Biochemist: The target is ribonuclease VapC from Thermoproteaceae, with this sequence: MTCFVLDASAFIHGRDLRIFQGELYTTREVVEELRDPRAQAAVEVLGVRVEEVDERKVRELVKRFTGLSPADASALALALERGCVLVTDDGRLAAAARRLGVRVEGVFYRGRRPDR

The starting binder is a nanobody: QVQLQESGGGLVQPGSSLRLSCAASGFTFSDHSMHWVRQAPGKGPEWVSSIHRDIDLPNYATSVKGRFSISRDNPSKTLYLQMNSLRPEDSAVYYCARNPPGFYSRDVSEFDYRGQGTQVTVSS

Structural biologist: All the structures and binding effects here are predictions, not measurements, and may be mistaken.

Biochemist: What does D54L, in the binder's CDR2, do?

Structural biologist: It is inferior by the score to the starting design, which remains our reference. The aspartate forms a salt bridge with R64 on a target helix. Leucine has no charge to pair with that arginine, and the variant cannot be placed reliably on the target. Losing the charge pair is a plausible cause.

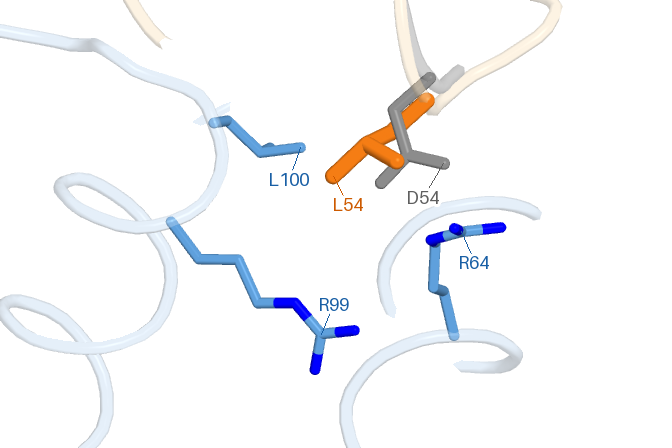
Close-up of D54L, with the old side chain in gray, the new one in orange, and target residues R64, R99 and L100 in blue. Only one of the repeated predictions is pictured each time, with dashes for its possible hydrogen bonds; a bond that most other predictions lack is treated as absent in the text.

Biochemist: What about Y104L, in CDR3?

Structural biologist: That substitution is computed to be unfavorable, so it is dropped. The tyrosine rests against target L80 and G101, and its backbone hydrogen-bonds to the backbone of G101, in a loop. With leucine, no dependable binding arrangement emerges. Hydrophobicity alone seems insufficient here.

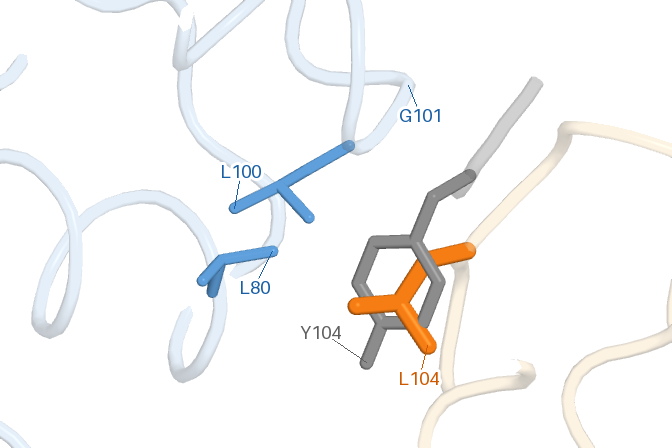
Y104L, shown with target residues L80, L100 and G101.

Biochemist: How does L57F in CDR2 fare?

Structural biologist: It is far superior by the score and becomes the reference. The leucine touches K57 and L61 of the target. Phenylalanine keeps K57, gives up L61, and reaches A77, L80 and E81. Its broad ring probably bridges these two helical stretches better, covering both hydrophobic residues and the carbon stems of charged ones.

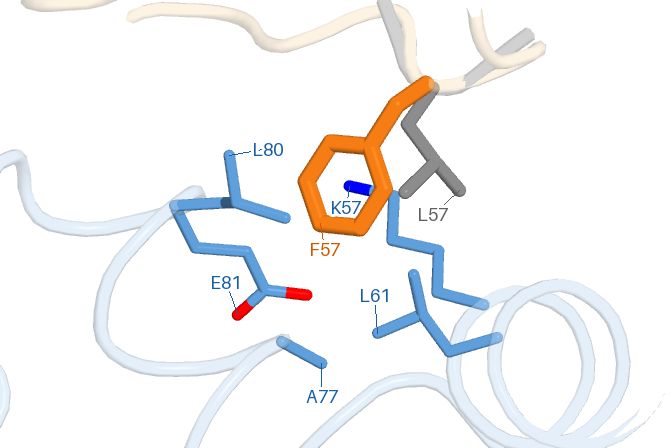
L57F among target residues K57, L61, A77, L80 and E81.

Biochemist: With that phenylalanine in place, what comes of D54Y?

Structural biologist: The result is computed to be strongly unfavorable, and aspartate stays. Tyrosine lies against target R99 and L100, hydrogen-bonds to R99, and uses its backbone for a hydrogen bond to R64. However, the salt bridge is gone, and binder R106 loses its bond to the backbone of target R82. Both uncharged replacements do worse, which suggests that the negative charge is worth more than the added contacts.

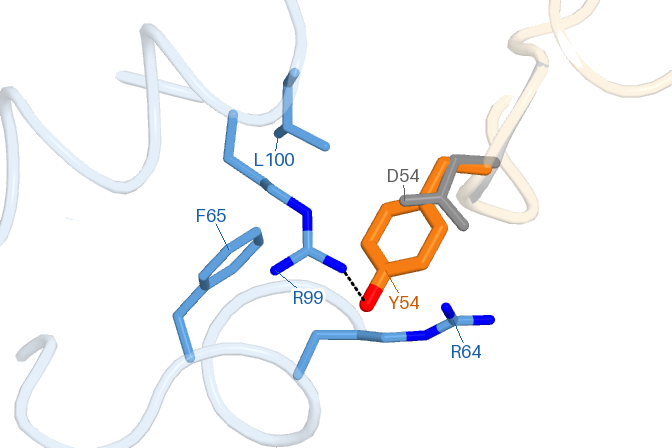
D54Y beside target residues R64, F65, R99 and L100.

Biochemist: And Y104V?

Structural biologist: By the score, valine is inferior, so the reference stands. It preserves the backbone bond to target G101 and sits against that glycine, but lacks the tyrosine's contact with L80. Elsewhere, binder R53 gains a bond to the backbone of target L100, while binder R106 comes close to the similarly charged target R82. The shorter reach and that repulsion may both contribute.

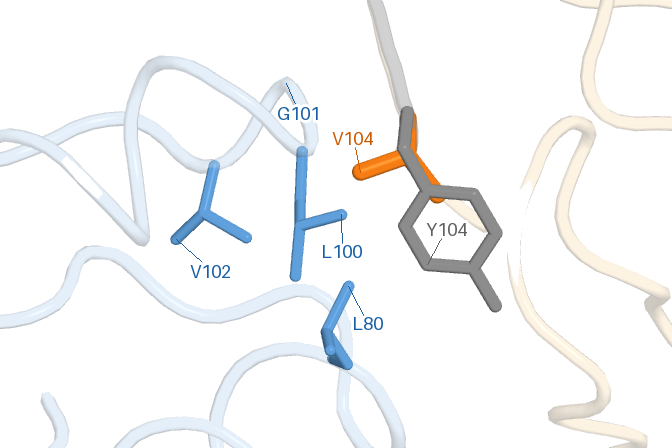
Y104V with target residues L80, L100, G101 and V102.

Biochemist: What happens with I55H in CDR2?

Structural biologist: It is far inferior by the score and is set aside. Isoleucine makes a hydrophobic contact with L100 on a target helix. A polar imidazole is probably a poor partner for that leucine, though the modelled complex is too uncertain to say what the histidine touches.

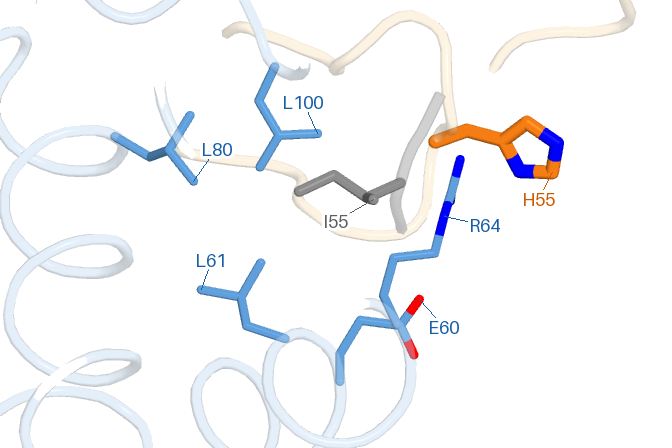
I55H laid onto the earlier design's pose, with target residues E60, L61, R64, L80 and L100.

Biochemist: How does F57M compare with the reference?

Structural biologist: Methionine is computed to be unfavorable, so phenylalanine is kept. It still meets target K57, A77 and L80, but trades E81 for L61. Binder I55 also picks up target L61, and binder Y104 picks up G101. These additions do not compensate, perhaps because a flexible chain fills this site less well than a rigid, flat ring.

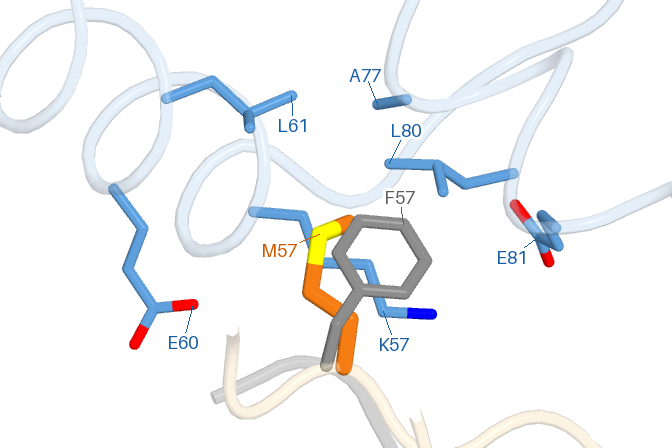
F57M amid target residues K57, E60, L61, A77, L80 and E81.

Biochemist: What does the round with Y104H give?

Structural biologist: A design that is superior by the score, and our new reference. Histidine retains the contact with target L80 and the backbone bond to G101, and also nestles against G101. Binder R53 gains a bond to the backbone of target L100, but that happens with valine too, so it is unlikely to be the whole explanation. Given the leucine and valine results, I infer that this spot suits a flat ring, with the smaller one fitting better.

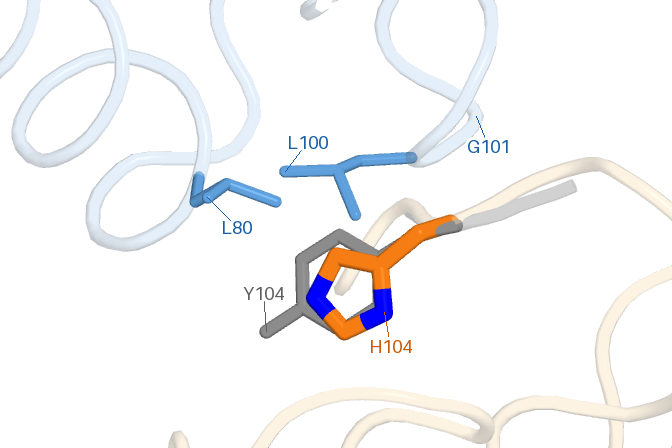
Y104H next to target residues L80, L100 and G101.

Biochemist: What is the effect of R106K in CDR3?

Structural biologist: It is computed to be unfavorable, and arginine remains. Both residues hydrogen-bond to the backbone of target E81 and lie against R82, so the contacts do not explain the difference. Keeping the positive charge is apparently not enough.

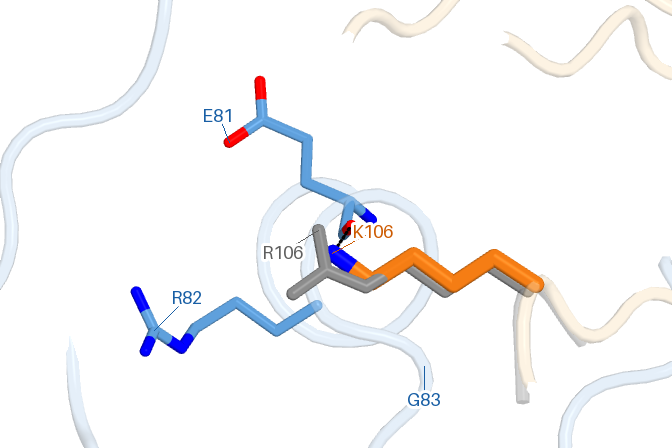
R106K with target residues E81, R82 and G83.

Biochemist: And P58L, in CDR2?

Structural biologist: That variant is inferior by the score and is not carried forward. The proline's backbone accepts a hydrogen bond from target K57, whereas leucine only grazes that residue. Binder F57 also loses contact with target A77, and binder D56 ends up near target E60, another negative charge. Proline restricts backbone motion, so it may hold the loop in a shape that serves its neighbours.

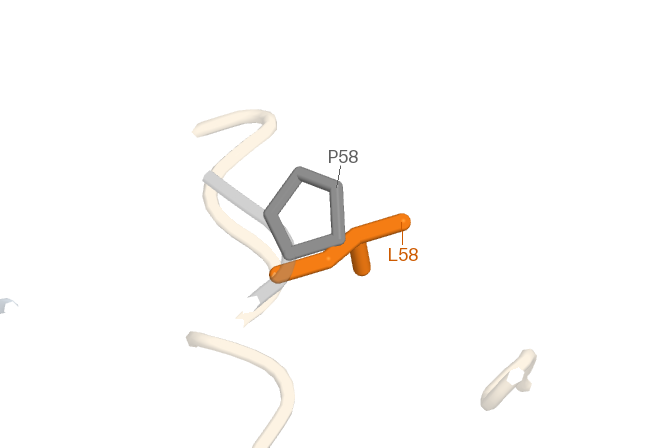
Close-up of P58L, with no target residue near enough to be drawn.

Biochemist: Where does S105K in CDR3 come out?

Structural biologist: It is computed to be highly unfavorable, so serine stays. Serine just brushes target G83, and lysine makes similarly marginal contact with target R103. The larger changes are nearby: binder H104 loses its backbone bond to target G101, and binder E110 loses its salt bridge with R103. A long, positive side chain near that arginine may unsettle the loop. Even a residue with little contact of its own can matter.

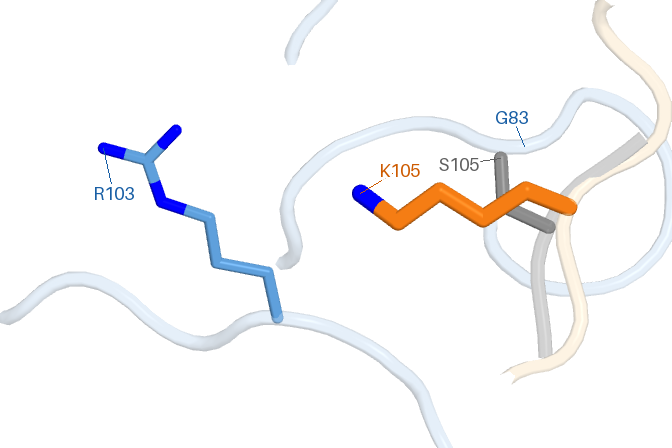
S105K shown with target residues G83 and R103.

Biochemist: What about F57R?

Structural biologist: Arginine is far inferior by the score, leaving the reference unchanged. The phenylalanine covers target K57, A77, L80 and E81, while the arginine variant has no trustworthy placement. Putting a positive charge on a partly hydrophobic patch, beside a lysine, is probably costly despite the nearby glutamate.

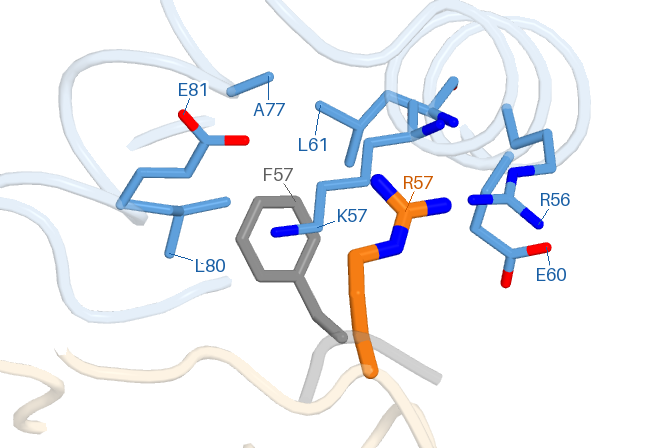
F57R laid onto the earlier design's pose, with target residues including K57, L61, A77, L80 and E81.

Biochemist: And F57L, which restores the starting residue?

Structural biologist: It is computed to be unfavorable by a wide margin, and phenylalanine is retained. Leucine again touches target K57 and L61, giving up A77, L80 and E81. The preference for the ring therefore holds with either tyrosine or histidine at binder position 104.

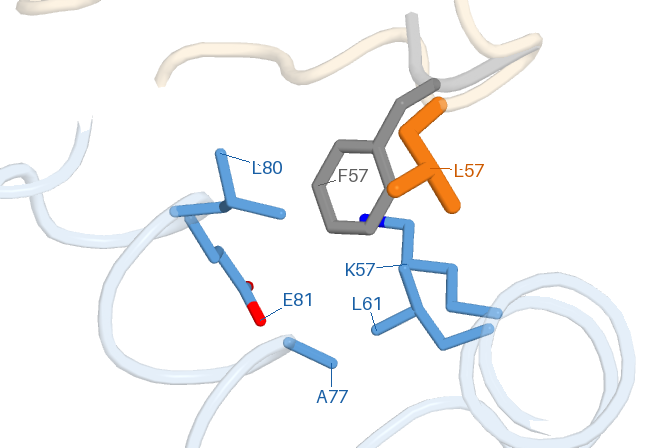
F57L among target residues K57, L61, A77, L80 and E81.

Biochemist: How does R53F in CDR2 turn out?

Structural biologist: This substitution is computed to be favorable and joins the reference. Arginine hydrogen-bonds to the backbone of target R99 and L100. Phenylalanine gives up those bonds and leans on L100, and binder D54 now touches L100 as well. Covering a leucine may be worth more than hydrogen bonds that water can also supply. Removing a positive charge near target R99 could help too.

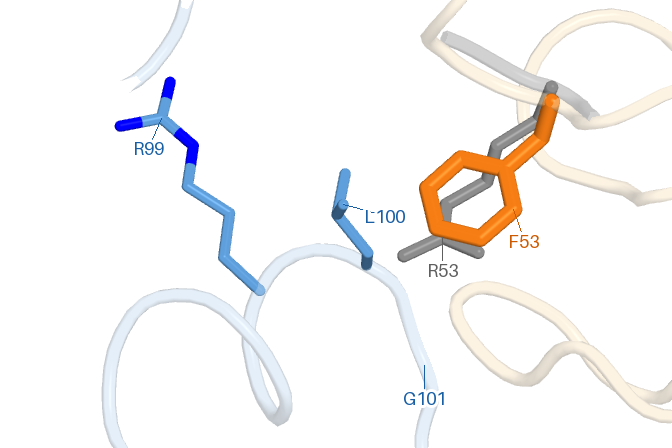
R53F beside target residues R99, L100 and G101.

Biochemist: What does P58Y do on that background?

Structural biologist: By the score it is inferior, so proline is kept. Tyrosine preserves the backbone hydrogen bond to target K57, but binder I55 loses its contact with target R64. That hydrogen bond thus cannot by itself explain why proline beats both replacements. An effect on loop shape would fit both results.

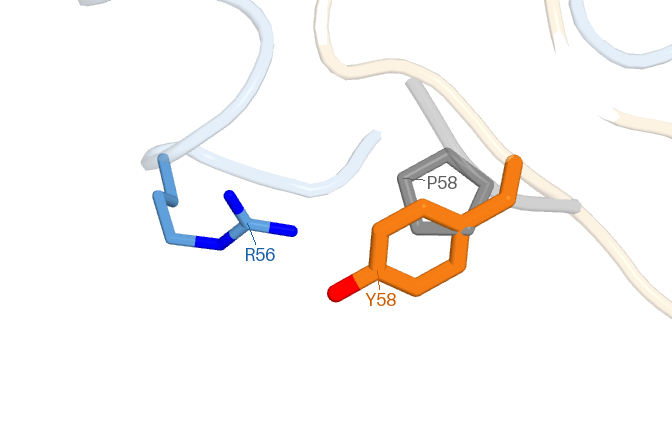
P58Y with target residue R56.

Biochemist: How about R106Y?

Structural biologist: It is markedly inferior by the score, and arginine stays. Tyrosine hydrogen-bonds to the backbone of target L80 instead of E81 and spreads over E81, R82 and G83, while binder I55 loses contact with target R64. Since lysine also falls short, arginine's particular reach and guanidinium group may suit this helix end.

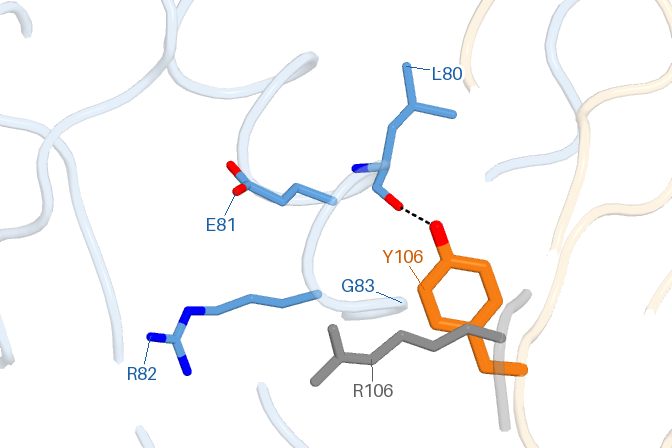
R106Y alongside target residues L80, E81, R82 and G83.

Biochemist: What comes of E110Y in CDR3?

Structural biologist: It is about level by the score, so the reference keeps glutamate. The salt bridge with target R103 gives way to a hydrogen bond and close packing with the same arginine. The two ways of engaging it appear roughly equivalent.

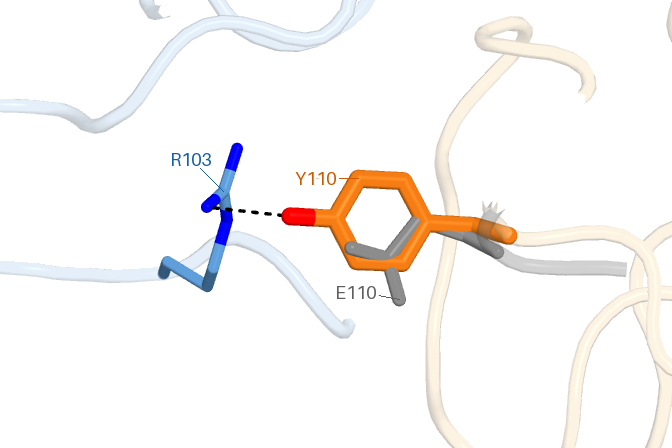
E110Y with target residue R103.

Biochemist: Which design ranks highest overall?

Structural biologist: The one carrying R53F, L57F and Y104H. It is far superior to the start by the score, and its interface is predicted with confidence. Its sequence is: QVQLQESGGGLVQPGSSLRLSCAASGFTFSDHSMHWVRQAPGKGPEWVSSIHFDIDFPNYATSVKGRFSISRDNPSKTLYLQMNSLRPEDSAVYYCARNPPGFHSRDVSEFDYRGQGTQVTVSS

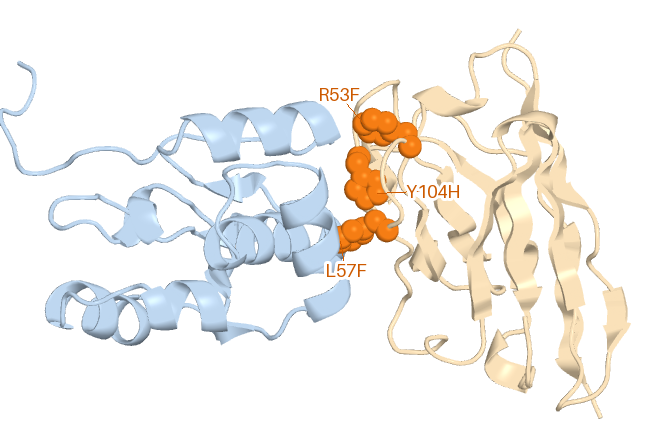
The whole final complex, with the target in pale blue, the binder in pale orange, and the side chains that differ from the start as orange spheres.

Biochemist: So what does this target want from a binder?

Structural biologist: The predictions favor a CDR2 that covers the target's helices with hydrophobic side chains. The clearest preference is for phenylalanine at binder position 57, spanning target K57, A77, L80 and E81. Binder H52, F53 and I55 gather around target L100, while a negative charge at binder position 54 pairs with target R64. Proline is preferred at 58, possibly for loop shape, and binder N59 bonds to the backbone of target E81.

In CDR3, they favor a compact ring at 104, touching target L80 while the backbone bonds to G101, along with a small serine at 105 and arginine at 106 against target E81 and R82. Target R103 is met by binder F103 and by either glutamate or tyrosine at 110. Binder H52, N59 and F103 are never varied, so their roles rest on modelled contacts alone.

On the binder, the predictions argue against removing the charge at 54, putting histidine at 55, replacing the rings at 57 or 104 with nonaromatic side chains, introducing lysine at 105, or exchanging P58 or R106. Touching more of the target is no guarantee of better predicted binding when a well-matched charge or shape is given up for it.